The target is a tautomerase family protein from Castellaniella sp., possibly a single domain of it, and the binder is a nanobody of 125 residues.

Target sequence: MPFLKIHVAAQRSDEQKTHLVRECAQAVSTALDVPGRVVHVFLNAYGPESALIGQDPAAEMVLYELYLLEGRDTQEKEAAIAALNAVSERCLGVSAQATRSIIHDLARENYGTAGGISALKAGL

Starting binder sequence: QVQLVESGGGSVQAGGSLRLSCAASGKTDEINVMGWFRQAPGKEREGVAALIVLLRNKYYADSVKGRFTVSLDNAKNTVYLQMNSLKPEDTALYYCAATTERIPELLAVEKYSYWGQGTQVTVSA

Predicted complex (target, then binder):
């Protein structure tokens, strides 16, 4: 952990999406000062049949959901938000004005680690 | 075989700030958690802040939340405690501590195996 879900409401190639996943993982690792092996990233892409952005069928958006264990300060969260916005612009050409982030702060008992053990019980 | 050396203690007026440092040496790659503890005269040693080294997650006693910040300089194996908006009740001997174990209760004194000698913080009204 951290855990990142990426929602892309934009038509992009598989190569662009793969590049986005890798760059987001690096951005999260750098902003939160954690090794890359603890960062996990999943991406979903949405066509116009599956997303509507402010009543505009041509509008594009990236939505990030970043799941963190408790114990991050506001500055770290702000750095992660800014870094992720920059990645969507660099990798997909989606403006920072069309990018949103939601941070989910999890109590240690609310995250199950490998082997079905909570982060609290695992001492994370 | 971990050695901890604190510095940065001193006297300050209420509302002031101090920054404590704790340099770790020895088998520092085995450290899982670093913490700050304090002991006021006539009181038991209590947890102030802790940092999980791998994930950089930080935990605070309620009495210091929003005023104190713990951080790690990974390159120097040094943990810091930035203490802002100091109050007379923060007056205590401050200790750096470390454990090589993974522990659920991060501010529990009995869970830490390595201790510094302590540095005095005195806050006058």
């Amino acid at each position: 952990m951290p855990f990142l879900k990426i929602h892309v409401a934009a038509q992009r190639s598989d190569e662009q999406k793969t590049h986005l996943v890798r760059e987001c993982a690096q951005a999260v690792s750098t902003a939160l000062d954690v090794p890359g092996r603890v960062v996990h990233v999943f991406l979903n892409a949405y066509g116009p049949e599956s997303a509507l952005i402010g009543q505009d069928p041509a509008a594009e958006m990236v939505l990030y959901e970043l799941y963190l264990l408790e114990g991050r300060d506001t500055q770290e969260k702000e750095a992660a938000i800014a870094a992720l916005n920059a990645v969507s612009e660099r990798c997909l050409g989606v403006s920072a004005q069309a990018t949103r982030s939601i941070i989910h702060d999890l109590a240690r008992e609310n995250y199950g680690t490998a082997g079905g053990i909570s982060a609290l019980k695992a001492g994370l | 075989q971990v050695q901890l050396v604190e510095s940065g203690g001193g006297s300050v007026q209420a509302g002031g700030s101090l920054r404590l440092s704790c340099a770790a040496s020895g088998k520092t790659d085995e450290i899982n958690v670093m913490g700050w503890f304090r002991q006021a005269p006539g009181k038991e040693r209590e947890g102030v802040a802790a940092l999980i080294v791998l994930l950089r997650n930080k935990y605070y006693a309620d009495s210091v939340k929003g005023r104190f910040t713990v951080s790690l300089d990974n390159a120097k194996n040094t943990v810091y405690l930035q203490m802002n908006s100091l109050k007379p009740e923060d007056t205590a001997l401050y200790y750096c501590a470390a454990t090589t174990e993974r522990i659920p209760e991060l501010l529990a004194v009995e869970k830490y195996s390595y201790w510094g000698q302590g540095t005095q913080v005195t806050v006058s009204a």

The site combines loop residues (Asp33, Pro35, Glu70 to Asp73, Gly123 and Leu124) with helical ones (Val38, Glu76 and Arg108), and the nanobody meets it through CDR2 and CDR3. Numbering is sequential along each chain and follows no antibody scheme.

All structures and binding changes here are computed, not measured. Each variant is compared with the parent sequence, the best design up to that point.

## Variant 1: N57K and K58V

Together, N57K and K58V seem to diminish predicted affinity sharply. In the parent's CDR2, Asn57 hydrogen-bonds to the target's Glu70 backbone and Arg72, while Lys58 forms salt bridges with Asp73 and Glu76. Valine cannot make such bridges, and a lysine at 57 might repel Arg72. The variant cannot be placed reliably, so neither explanation can be checked.

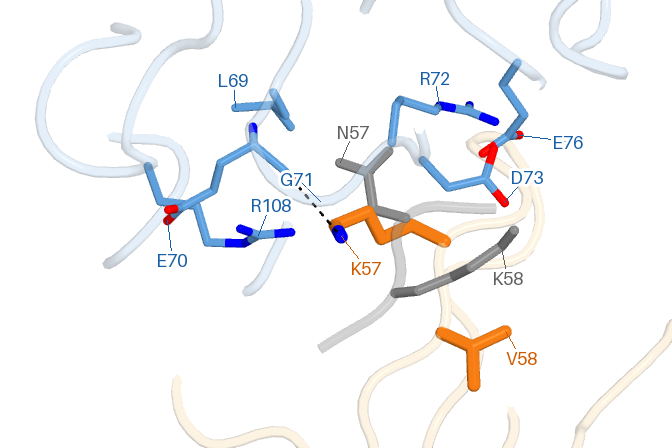
N57K and K58V near the target's Glu70, Arg72, Asp73 and Glu76, with old side chains gray, new ones orange and target residues blue. Only one of the repeated predictions is pictured each time, with dashes for its possible hydrogen bonds; the text counts only contacts that most of the models share.

## Variant 2: L106G

Predicted affinity following L106G decreases steeply. Leu106 in CDR3 rests against the target's Arg108, and the variant has no dependable binding mode. Glycine removes the side chain and may also loosen the loop.

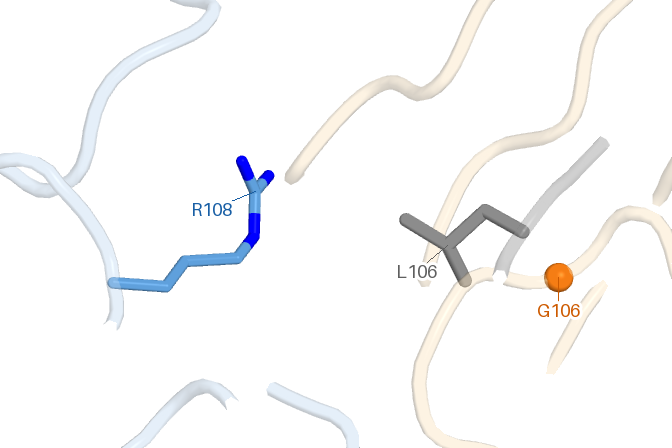
L106G beside the target's Arg108.

## Variant 3: R56K

Modelled affinity after R56K stands above that of the parent sequence. Arg56 in CDR2 forms a salt bridge with the target's Asp33. Lys56 still lies against that residue but hydrogen-bonds to its backbone instead, perhaps because the slimmer side chain fits better. R56K is carried forward.

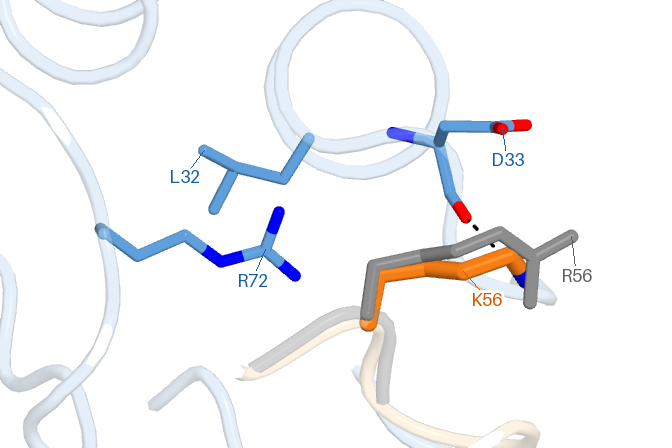
R56K with the target's Leu32, Asp33 and Arg72.

## Variant 4: L54F

L54F seems to diminish predicted affinity. Leu54 in CDR2 touches the target's Pro35 and Val38, and phenylalanine reaches Arg37 too. The binder's Lys56 and Asn57 gain polar contacts, but its Leu55 loses Val38, suggesting that the ring disturbs its neighbor's fit.

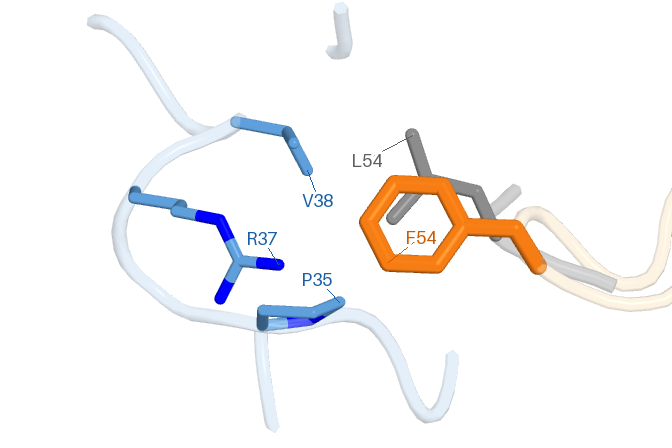
L54F with the target's Pro35, Arg37 and Val38.

## Variant 5: L55W and K58Y

Computed affinity following L55W and K58Y drops greatly, and no trustworthy complex emerges. Leu55 in CDR2 normally nestles against the target's Val38 and Leu124, where tryptophan may be too large. Tyrosine at 58 also lacks the charge that pairs with Asp73 and Glu76. Either change could be responsible.

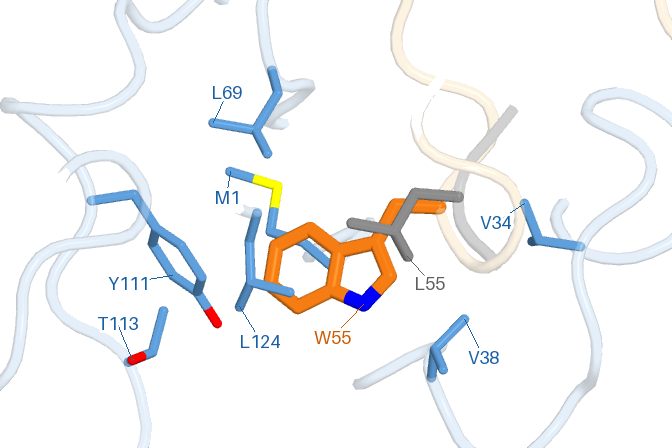
L55W with the target's Val34, Val38, Leu69 and Leu124.

## Variant 6: L54T and Y59N

Predicted affinity after L54T and Y59N stands far below the parent's, with the binder's placement uncertain. In the parent's CDR2, Leu54 covers the target's Pro35 and Val38, and Tyr59 lies against Glu70 and Arg108. Both replacements are smaller and more polar, so lost packing is a plausible cause.

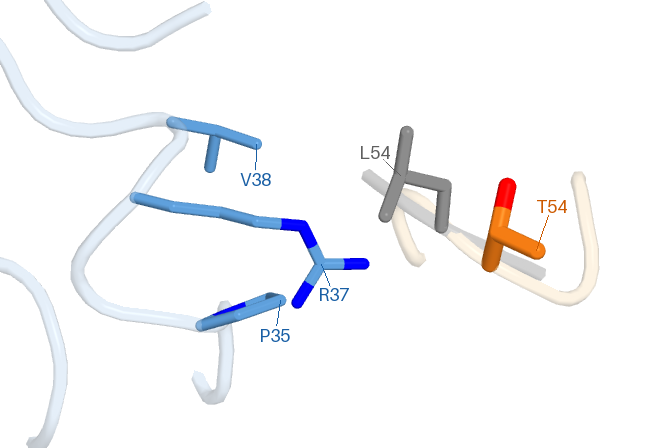
L54T with the target's Pro35, Arg37 and Val38.

## Variant 7: V53T

V53T seems to leave predicted affinity about intact. Neither side chain at this CDR2 position makes a lasting target contact, and their shapes are similar. The binder's Leu54 loses touch with the target's Val38 at little apparent cost. The parent keeps valine.

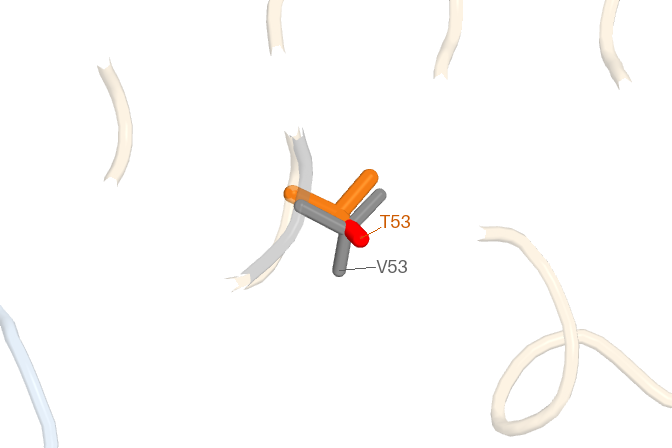
V53T, with no target residue close enough to be drawn.

## Variant 8: L55M and L106Y

Modelled affinity following L55M and L106Y decreases. Met55 keeps the target's Val38 but trades Leu124 for Val34. Tyr106 stays against Arg108 and adds hydrogen bonds to it and to the backbone of Gly123 and Leu124. Elsewhere, the binder's Ile103 loses its backbone hydrogen bond to Arg108, and Leu54 leaves Val38. The new bonds apparently do not repay these losses.

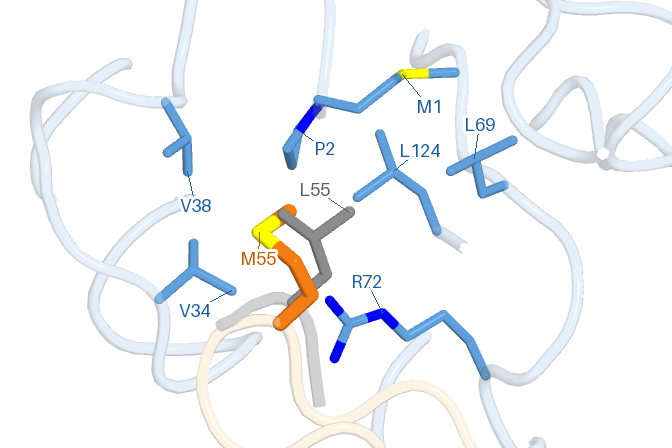
L55M with the target's Val34, Val38, Arg72 and Leu124.

## Variant 9: P104F

Computed affinity after P104F stands below the parent's. Like proline, Phe104 in CDR3 hydrogen-bonds through its backbone to the target's Arg108, and it also reaches Leu120 and Lys121. However, the binder's Arg102 leaves Gly123, and Ile103 loses its bond to Arg108. The bulky ring may displace the loop.

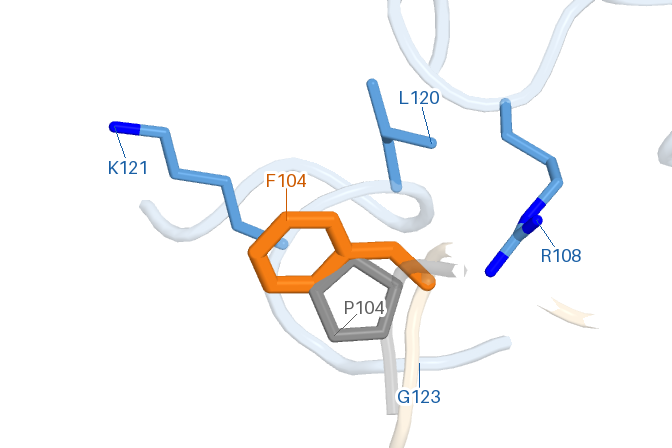
P104F with the target's Arg108, Leu120, Lys121 and Gly123.

## Variant 10: Y59F

Y59F seems to enhance predicted affinity. Removing the hydroxyl ends a hydrogen bond to the target's Glu70 backbone, while the ring stays against Glu70 and Arg108. That bond may not have repaid the cost of taking a polar group out of water. Y59F joins R56K in the parent sequence.

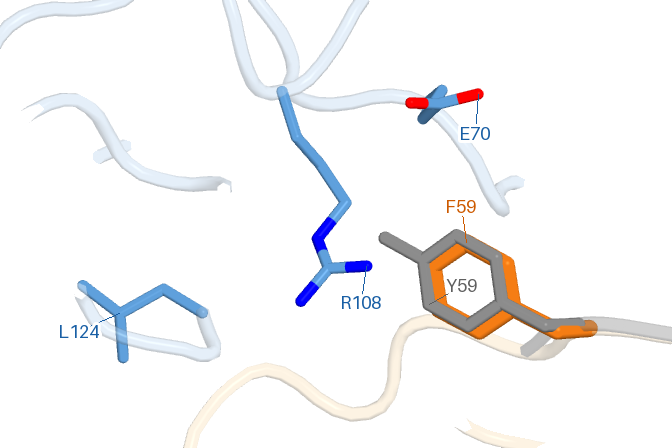
Y59F with the target's Glu70, Arg108 and Leu124.

## Variant 11: L55I

Predicted affinity following L55I falls sharply. Ile55 retains the backbone hydrogen bond to the target's Arg72 but loses leucine's contacts with Val38 and Leu124, despite new hydrogen bonds from the binder's Asn57. Isoleucine branches closer to the backbone, a shape that probably suits this hydrophobic patch poorly.

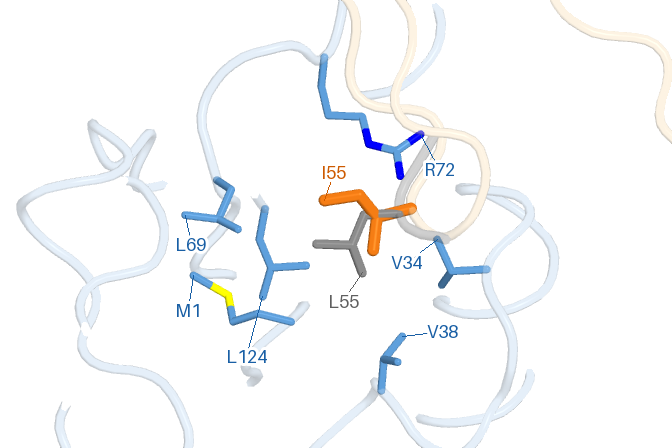
L55I with the target's Val38, Leu69, Arg72 and Leu124.

## Variant 12: N57D

Modelled affinity after N57D stands far below the parent's, and the binder finds no convincing position. Asn57 lies against the target's Gly71 and hydrogen-bonds to the Glu70 backbone. Aspartate loses the amide's ability to donate a hydrogen bond and brings negative charge near Glu70, either of which could be costly.

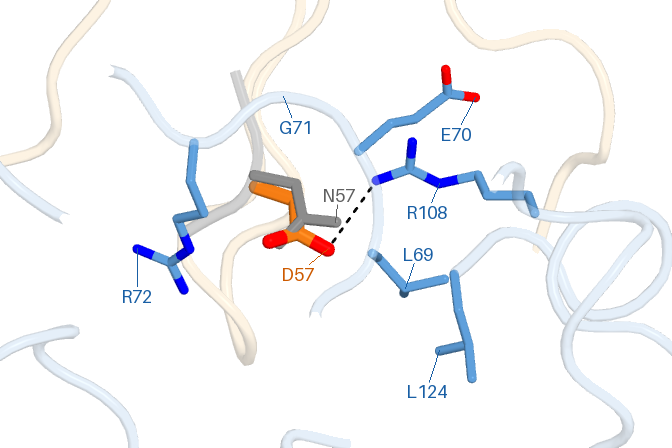
N57D with the target's Glu70, Gly71 and Arg72.

## Variant 13: N57G and P104M

N57G with P104M seems to enhance predicted affinity. Gly57 gives up asparagine's hydrogen bond and only grazes the target's Glu70 and Gly71, while the binder's Lys58 no longer sits near the like-charged Arg72. Met104 keeps the backbone bond to Arg108 and reaches Leu120 and Lys121 as phenylalanine did, but without costing Ile103 its bond. Flexibility may help at both positions, though neither replacement can be credited alone. Both are carried forward.

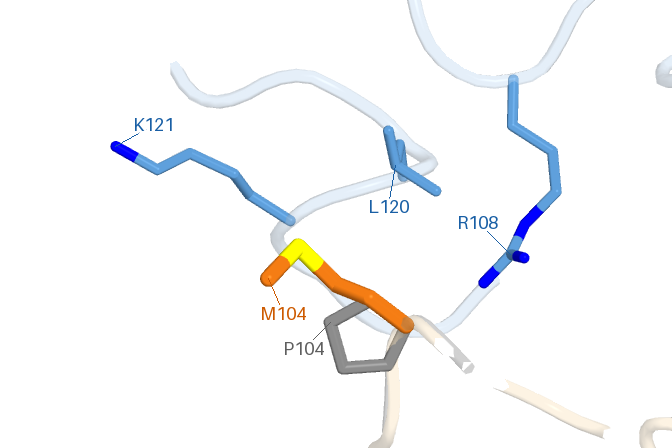
P104M with the target's Arg108, Leu120 and Lys121.

## Variant 14: G57H and R102K

Computed affinity following G57H and R102K decreases greatly. His57 presses against the target's Leu69 and Arg72, possibly crowding the space glycine left open. Arg102 rested on Ala122, whereas Lys102 merely brushes Ala122 and Gly123, and the binder's Ile103 loses its bond to Arg108. The cause could lie in either loop.

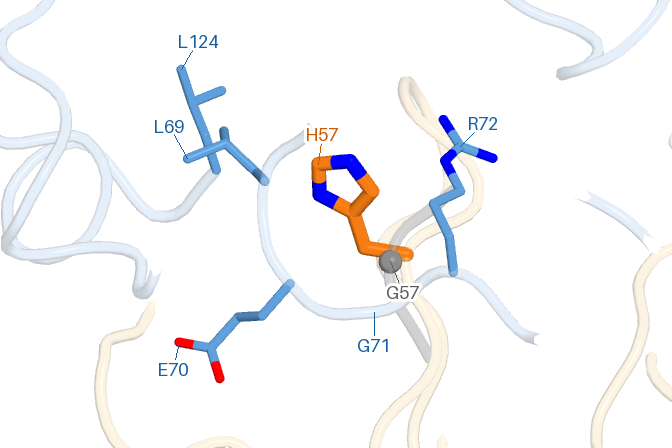
G57H with the target's Leu69, Glu70, Gly71 and Arg72.

## Variant 15: L55I

Predicted affinity after L55I, now alongside Gly57 and Met104, stands below the parent's. Ile55 keeps the target's Leu124 and the backbone bond to Arg72 but exchanges Val38 for Leu69. The penalty is milder than before, yet Val38 is lost both times, suggesting that leucine's reach matters.

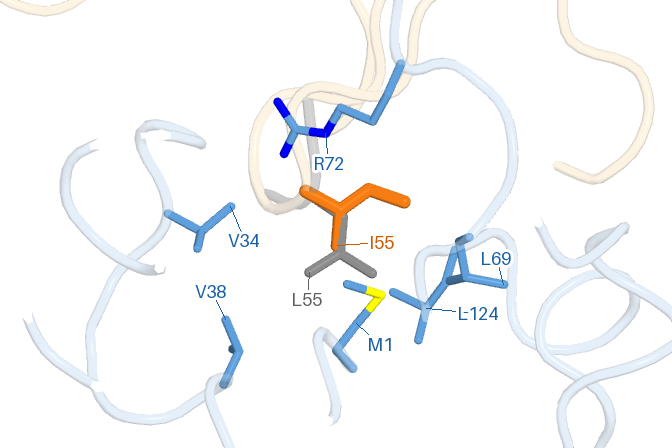
L55I with the target's Val38, Leu69, Arg72 and Leu124.

## Variant 16: L55M and R102Y

L55M with R102Y seems to diminish predicted affinity. Met55 preserves leucine's contacts, while position 102 shifts from the target's Ala122 to Gly123. The binder's Ile103 and Met104 both lose their backbone bonds to Arg108. This hints at a disturbed CDR3, although methionine may share the cost.

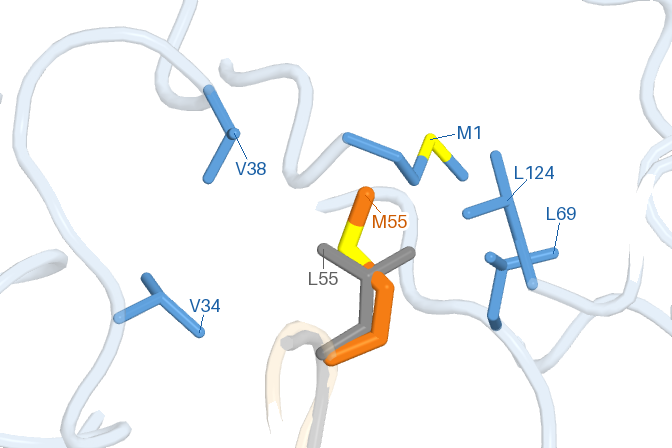
L55M with the target's Val34, Val38, Leu69 and Leu124.

## Variant 17: L54P and K58I

Modelled affinity following L54P and K58I decreases steeply, and the complex cannot be predicted with confidence. Proline could distort CDR2 where Leu54 meets the target's Pro35, and isoleucine cannot reproduce Lys58's salt bridges with Asp73 and Glu76. The two effects cannot be separated.

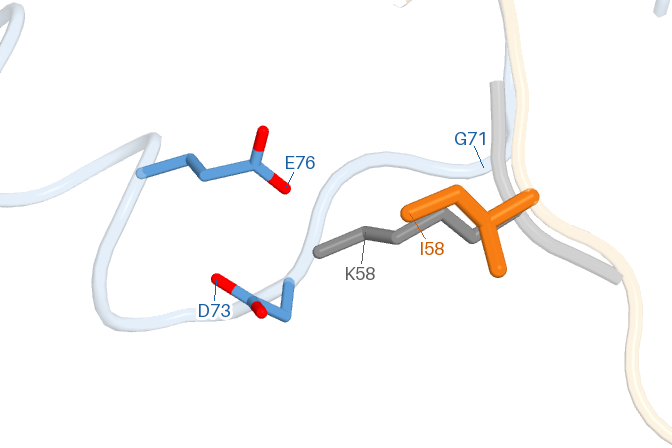
K58I with the target's Gly71, Asp73 and Glu76, the variant laid onto the earlier design's pose.

## What the target wants

The best design is variant 13, carrying R56K, N57G, Y59F and P104M. It is predicted to bind far better than the starting nanobody, through a confidently modelled interface.

Final binder sequence: QVQLVESGGGSVQAGGSLRLSCAASGKTDEINVMGWFRQAPGKEREGVAALIVLLKGKFYADSVKGRFTVSLDNAKNTVYLQMNSLKPEDTALYYCAATTERIMELLAVEKYSYWGQGTQVTVSA

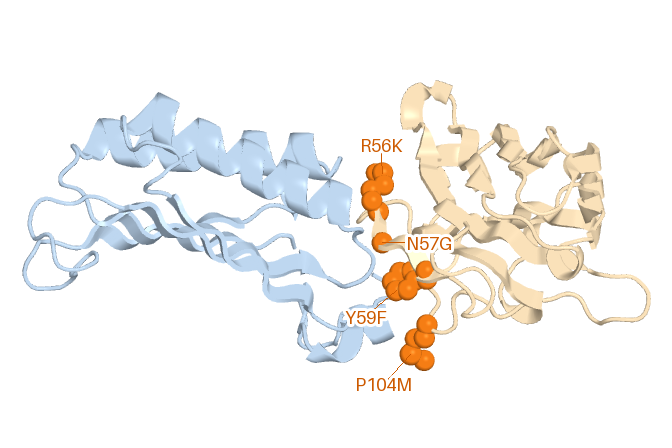
The final complex, with the target pale blue, the binder pale orange and side chains that differ from the start as orange spheres.

In CDR2, the predictions favor hydrophobic side chains of the right shape: Ile52 against the target's Leu124, Leu54 against Pro35, Leu55 against Val38 and Leu124, and Phe59 against Glu70 and Arg108. They also favor lysine at 56, beside Asp33, and at 58, facing Asp73 and Glu76, although Lys58 is only ever replaced alongside another residue.

In CDR3, they favor keeping Arg102 against Ala122, leucine at 106, and the backbone bonds from positions 103 and 104 to Arg108. Flexible methionine at 104, reaching Leu120 and Lys121, is favored in combination with glycine at 57 in CDR2.

The predictions argue against phenylalanine at 54 or 104, isoleucine at 55, aspartate at 57 and glycine at 106. More tentatively, they disfavor large side chains at 57, losing the charge at 58, and any new contact made at the expense of the backbone bonds to Arg108.